Student: The target is transcription factor Spi-C from Percomorphaceae: GRRLRLFHFLFEMLQDPSMAHCLSWAPAPPGVFSFSSRNKDQVAALWGQRKGNKRPMTYQKMSRALRNYARSGHIFKVKKKLTYQFSRDTLTSLQKGHG

The starting minibinder is: MMTIAEKIVKALKKDPPDLKVAKKYIKKLKKQQPSEEQLKAMLKNLEAQIEQIKILREEKKEKQ

Here is the predicted structure of the unmutated complex.
Amino acid sequence: GRRLRLFHFLFEMLQDPSMAHCLSWAPAPPGVFSFSSRNKDQVAALWGQRKGNKRPMTYQKMSRALRNYARSGHIFKVKKKLTYQFSRDTLTSLQKGHG
Amino acid sequence: MMTIAEKIVKALKKDPPDLKVAKKYIKKLKKQQPSEEQLKAMLKNLEAQIEQIKILREEKKEKQ
């Protein structure tokens, strides 16, 4: 559908090997991923374009949205720079329904 | 026609993941000569993803 959410977008980017220089999985625990400090704004710009923003989105603005997800249960911040984790429920749902 | 990157992702999405096929296409990707930095990042991310998948598989077996 047309309801592409930020956590869906990030999962798509993490599955794309060509985006590995921008964001990537950690080996453990399941669902943990990190943004590249050098390239994090590139990910935010792509998300802004997907939403139809007229001005480039920054990592700072996108990260605020990510931290708000901690309250909704999809993605939470891990105690590590630029690092987040999908909740287990969200991760398994994305793995089954990604298509 | 799928790209080499798309074929790698498809192999990793299988249950269980098809690591043999994924490794085959990673080798082909190396022959396309992306920058060494790009290749290193791609391989590191794929290795991490494989490790996460292995962990999830072990958890599923233990919870049957």

All structures and binding effects here are computed predictions, not measurements.

Assume the binder gets V to L at position 9, A to Y at 41, N to K at 45 and Q to H at 49. On the target, the first two touch P17 and A20 respectively, the asparagine hydrogen-bonds to the L14 and W25 backbone, and the glutamine bonds to Q15. Is binding predicted to drop?

Tutor: Yes, it's predicted to drop sharply, so the starting design remains our baseline. No reliable pose emerges. Lysine may be too long to reproduce the asparagine's bonds, but any of the four swaps could contribute.

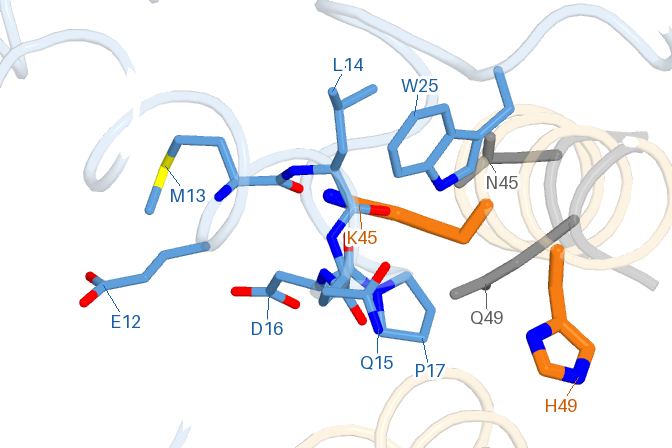
N to K at 45 and Q to H at 49 overlaid on the baseline pose, with old side chains gray, new ones orange and target residues, including L14, Q15 and W25, blue. Each close-up shows one of several predicted models, with close polar atoms joined by dashes; a bond that most other predictions lack is treated as absent in the text.

Student: Binder V9 touches target P17, binder L19 has no stable contact, and binder Q52 hydrogen-bonds to the target backbone at A26, G31 and V32. Do V to I at position 9, L to K at 19 and Q to L at 52 improve binding?

Tutor: No, predicted binding is far worse, with no trustworthy pose. Leucine's side chain cannot make those hydrogen bonds, though its effect isn't isolated here.

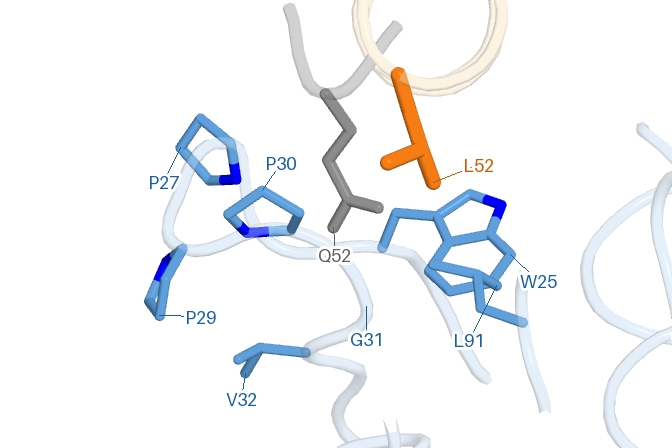
Q to L at 52, near target W25, G31 and V32.

Student: Binder Q52 also rests against target W25 and P30. What's the verdict on Q to S at position 52 alone?

Tutor: Unfavourable, with weaker predicted binding and an uncertain pose. Serine is probably too short either to reach that backbone or to fill the space beside target W25.

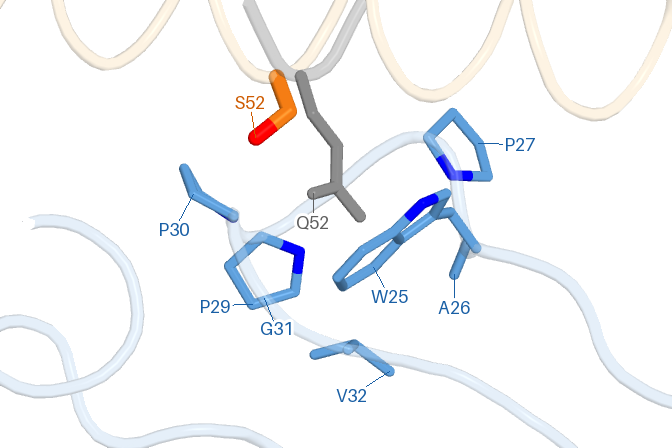
Q to S at 52, near target W25, A26 and P30.

Student: Take A to L at position 41, which touches target A20, with Q to L at 52, beside target W25. Is this mutant going to bind worse?

Tutor: Yes, it's predicted to be worse, and its placement is unclear. Leucine might crowd the close approach to target A20, or the lost glutamine bonds might matter in this setting.

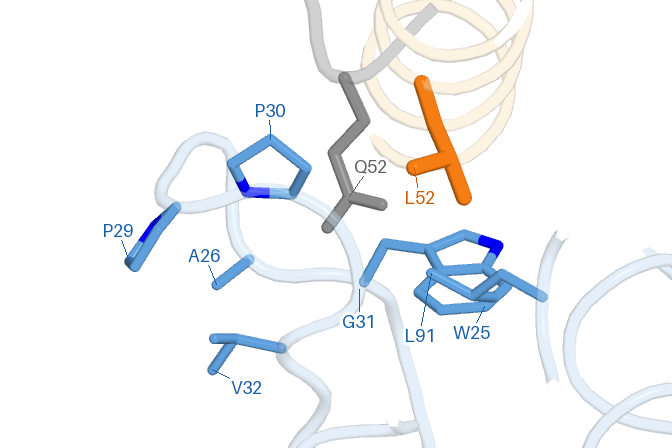
Q to L at 52, near target W25, P30 and L91.

Student: Binder A48 lies against target W25, A26 and P27, while binder Q49 bonds to target Q15. Does A to I at position 48 with Q to Y at 49 outperform the baseline?

Tutor: No, it's predicted to underperform. Two bulkier side chains may fit poorly around target W25, but there is no dependable pose to show it.

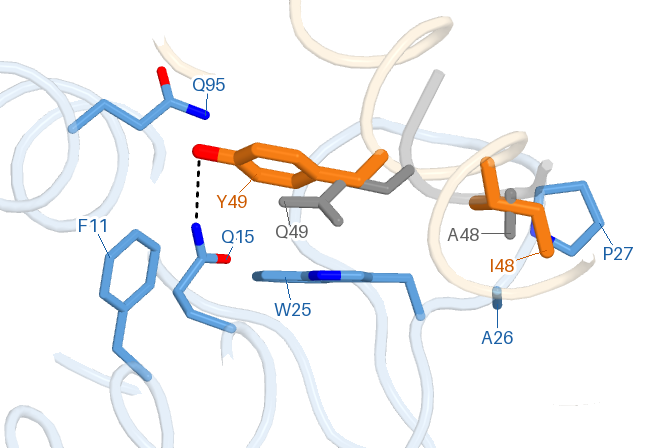
A to I at 48 and Q to Y at 49, near target Q15, W25 and P27.

Student: Assume A to L at position 48, Q to L at 49 and Q to F at 52, all sites touching target W25. Is binding predicted to drop?

Tutor: Yes, predicted to drop steeply, with no settled pose. Surrounding a tryptophan with hydrophobic groups sounds attractive, but these remove both glutamines' hydrogen bonds and may have the wrong shapes to compensate.

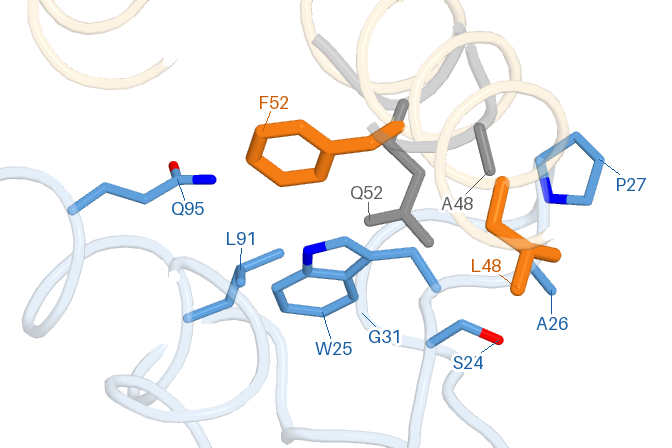
A to L at 48 and Q to F at 52 overlaid on the baseline pose, near target W25 and P27.

Student: What about V to I at position 9, L to E at 19, Q to Y at 49 and Q to L at 52? Position 19 has no regular partner, while the others meet target residues including P17, Q15 and W25. Does it bind better?

Tutor: No, it's expected to bind worse. Both glutamines are gone again, but without a credible pose the cause stays open.

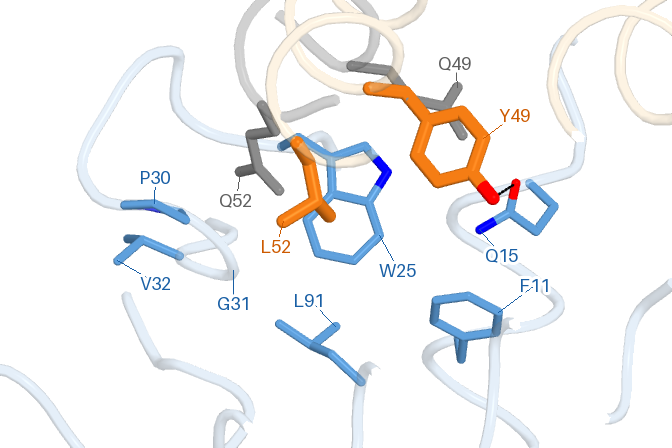
Q to Y at 49 and Q to L at 52, near target Q15, W25 and P30.

Student: Binder Q52 and L56 touch target P30, and binder E59 forms a salt bridge with target R88. What's the verdict on Q to F at position 52, L to P at 56 and E to R at 59?

Tutor: Very unfavourable: predicted binding is much weaker, and the pose is unresolved. Proline tends to break helices, and arginine would face a like charge, so both are plausible culprits.

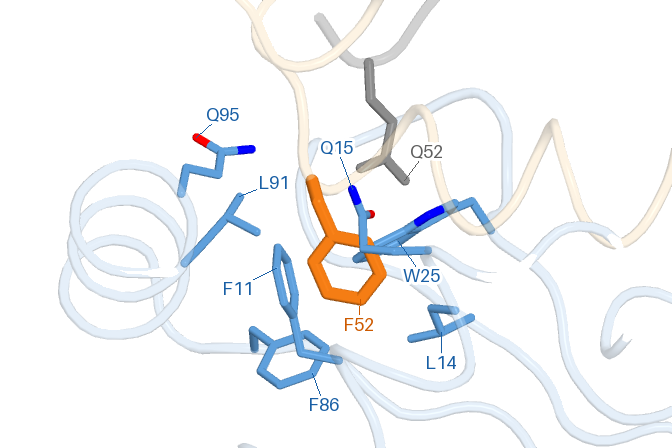
Q to F at 52 overlaid on the baseline pose, near target W25, F86 and L91.

Student: Is the lone swap A to T at position 48, against target W25, A26 and P27, going to weaken binding?

Tutor: Yes, greatly in the prediction, leaving no clear pose. Threonine branches right beside the backbone, which may suit neither the helix nor this snug spot. The baseline is still the starting design.

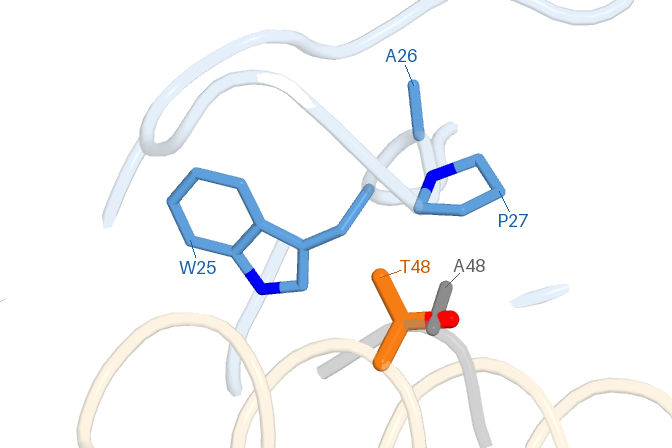
A to T at 48, near target W25, A26 and P27.

Student: Does E to D at position 37 with Q to K at 38 outperform the baseline? Neither old residue consistently touches the target.

Tutor: Yes, it's predicted to outperform, and both swaps carry forward. Binder K38 now lies against target H21, while binder D37 still has no partner. Lysine's long chain may extend the interface, though neither swap is tested alone.

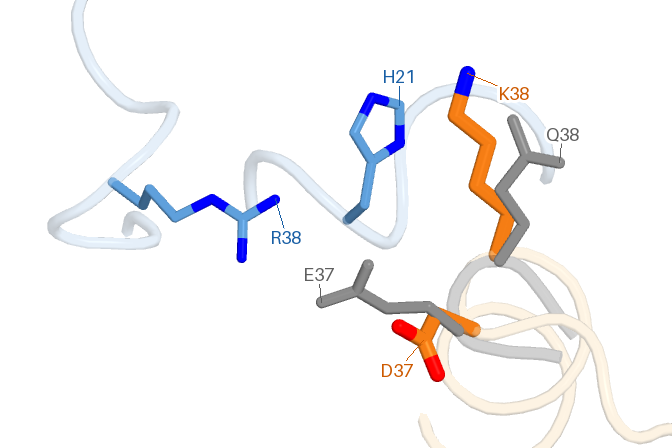
E to D at 37 and Q to K at 38, with target H21 and R38.

Student: Binder I55 touches target A28 and P30, and binder L56 touches target P30 and R88. Assume I to V at position 55 and L to Y at 56. Is binding predicted to drop?

Tutor: Yes, a large drop is predicted, with no convincing pose, so neither stays. Valine may cover target P30 less well, and tyrosine may be too bulky.

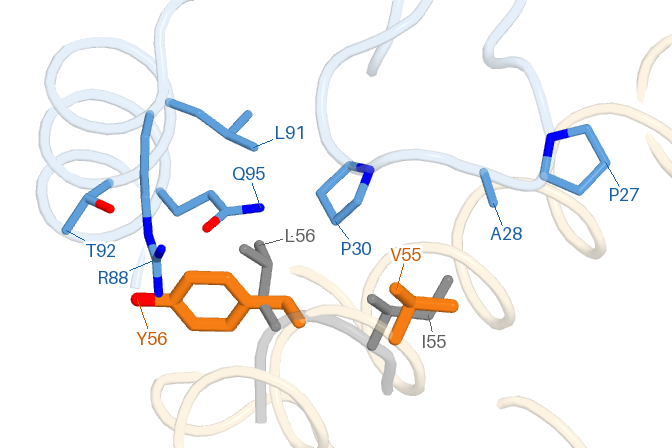
I to V at 55 and L to Y at 56, near target P30 and R88.

Student: Binder E6 has no lasting contact, and binder K13, A48 and Q49 meet target H98, W25 and Q15 respectively. Do E to R at position 6, K to R at 13, A to N at 48 and Q to M at 49 improve binding?

Tutor: Yes, predicted binding goes up, making this the baseline. Binder N48 keeps alanine's packing and adds a hydrogen bond to the target W25 backbone. Binder M49 gives up a hydrogen bond but lies against target Q15 and W25. Binder R6 stays unengaged, R13 only grazes target Q95 and H98, and binder A5 replaces V9 against target P17. The new bond and methionine's flexible fit are likely contributors, though neither is isolated.

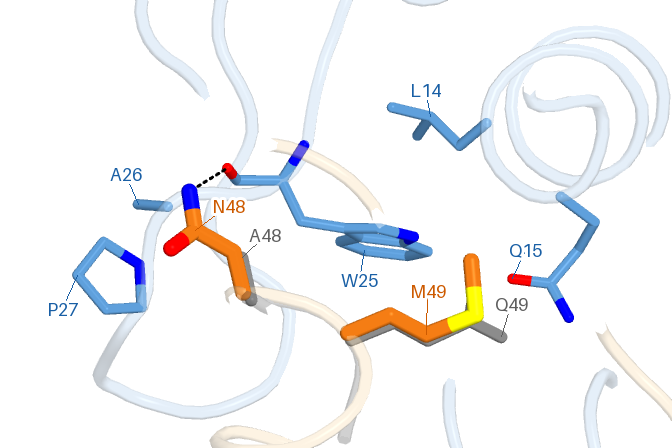
A to N at 48 and Q to M at 49, near target Q15 and W25.

Student: What's the verdict on A to G at position 5, now resting on target P17?

Tutor: Favourable: predicted binding improves, and the swap is kept. Glycine only brushes target Q15 and P17, so contacts don't explain the gain. Perhaps losing the methyl lets neighbours settle better.

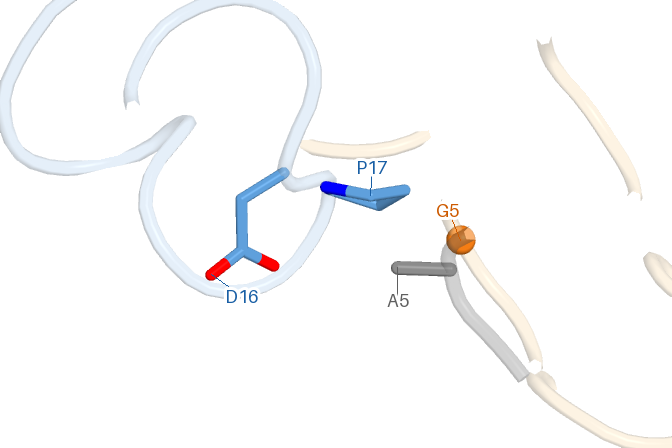
A to G at 5, near target D16 and P17.

Student: Binder Q52 still bonds to the backbone of target A26, G31 and V32, while binder R57 has no stable partner. Is a mutant with Q to L at position 52 and R to Y at 57 going to bind worse?

Tutor: No, it's predicted to bind better and becomes the baseline. Binder L52 loses those bonds but still packs against target W25 and P30, and binder Y57 finds no partner. Binder M2 gains target P17 and S18, and binder L56 gains target L91, while binder R13, M42 and E51 lose contacts. Earlier mutants with this leucine fared badly, so its value probably depends on the surrounding sequence, or the tyrosine helps indirectly.

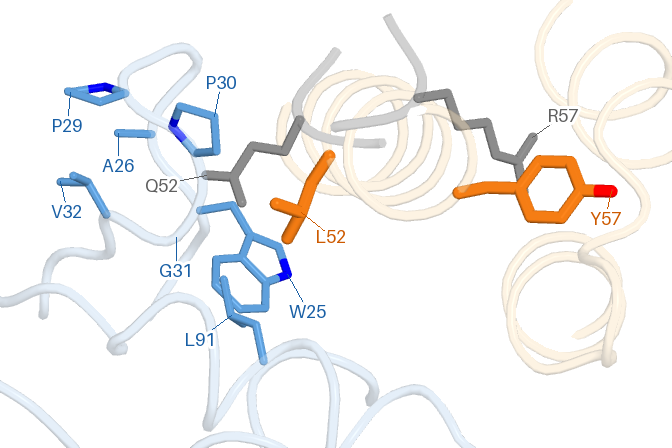
Q to L at 52 and R to Y at 57, with target W25, P30 and L91.

Student: Binder G5 skims target P17, and binder N48 bonds to the target W25 backbone. Does G to Y at position 5 with N to L at 48 outperform the baseline?

Tutor: No, it's predicted to underperform badly, without a reliable pose. Leucine forfeits the hydrogen bond, and tyrosine may crowd a site where smaller did better.

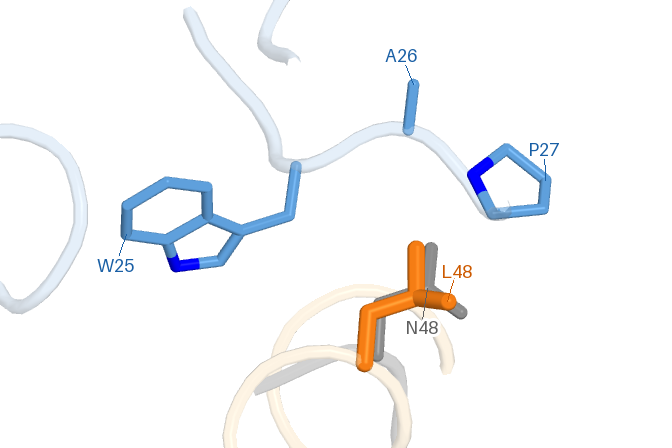
N to L at 48, near target W25, A26 and P27.

Student: Binder N45 bonds to the backbone of target L14 and W25, and binder L56 touches target L91. Assume N to S at position 45 and L to V at 56. Is binding predicted to drop?

Tutor: Yes, predicted to drop heavily, so the baseline stands. The serine loses both bonds, merely grazing target L14, A20, S24 and W25, and the valine hardly reaches target L91, T92 and Q95. Binder L52 picks up target L91, but both new side chains look too short.

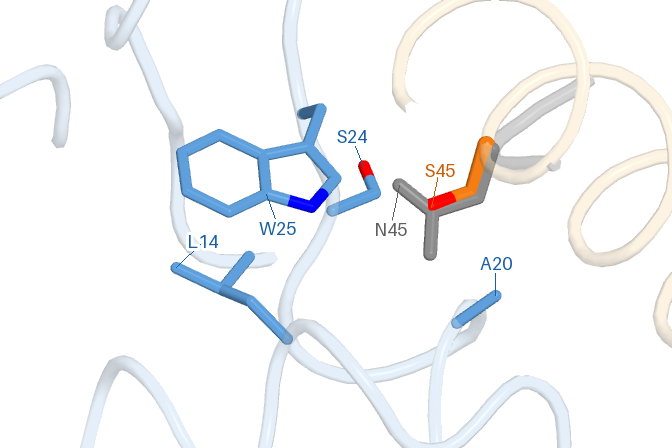
N to S at 45, near target L14, A20, S24 and W25.

Student: Do L to D at position 39, I to V at 53 and K to E at 60 improve binding? Only the isoleucine has a steady contact, with target Q95.

Tutor: Yes, computed binding goes up, and all three are kept. Binder E60 forms a salt bridge with target K96, plausibly turning repulsion into attraction, though the swaps aren't separated. Binder D39 has no partner, and V53 only skims target Q95. Binder L52 and L56 gain target L91 and Q95 respectively.

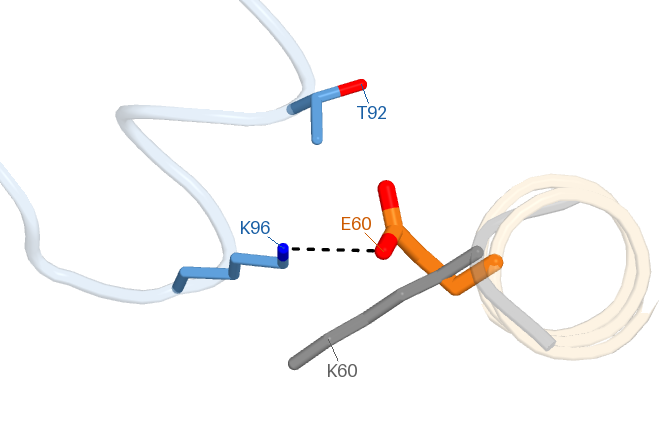
K to E at 60, near target T92 and K96.

Student: What's the verdict on T to E at position 3, K to A at 28 and Q to M at 32, none of which holds a target contact?

Tutor: Neutral. Predicted binding is about the same, probably because the new residues don't engage the target either. The baseline stays.

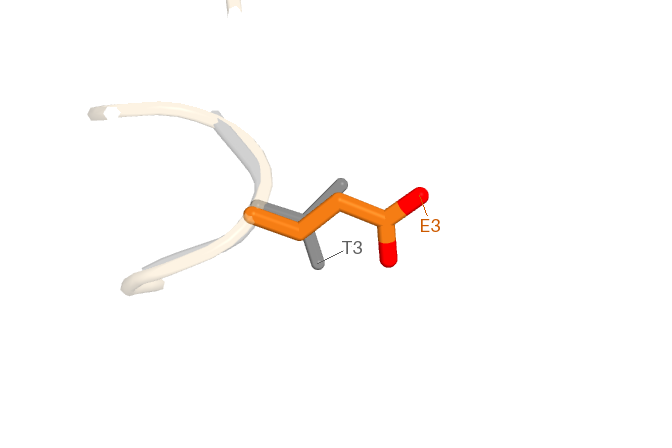
T to E at 3, with no target residue close enough to draw.

Student: Which design is best overall?

Tutor: The baseline that gained the swaps at 39, 53 and 60, predicted to bind far better than the start and with a confident interface: MMTIGRKIVKALRKDPPDLKVAKKYIKKLKKQQPSEDKDKAMLKNLENMIELVKILYEEEKEKQ

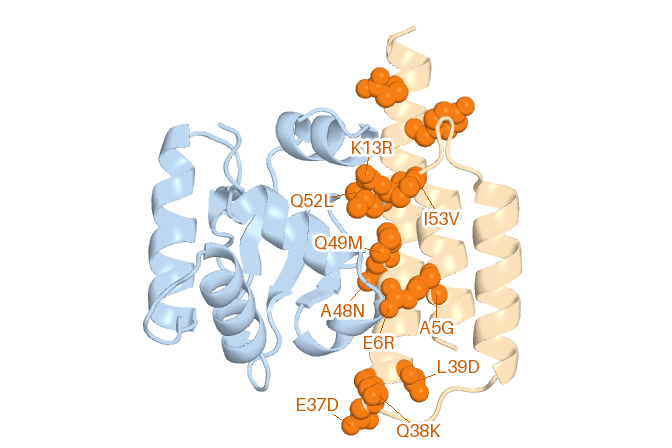
The final complex, with the target pale blue, the binder pale orange and side chains that differ from the start as orange spheres.

Student: So what does this target want from a binder?

Tutor: The predictions favour an interface carried by the binder's third helix. Asparagines at 45 and 48 hydrogen-bond to the target backbone around W25. Nonaromatic hydrophobic residues at 49, 52, 55 and 56 cover target W25, P30 and L91, although leucine at 52 succeeds only in the later sequence. Glutamates at 59 and 60 pair with target R88 and K96. At the other end, binder K38 and A41 meet target H21, and binder M2, V9 and M42 gather around target P17, with glycine preferred at binder position 5.

They argue against threonine at 48 and serine at 52. Less certainly, since these swaps come in groups, they disfavour replacing the asparagine at 45, adding bulky hydrophobic groups at 5, 41 or 48, placing aromatics at 49, 52 or 56, putting proline in the helix, or reversing the charge at 59.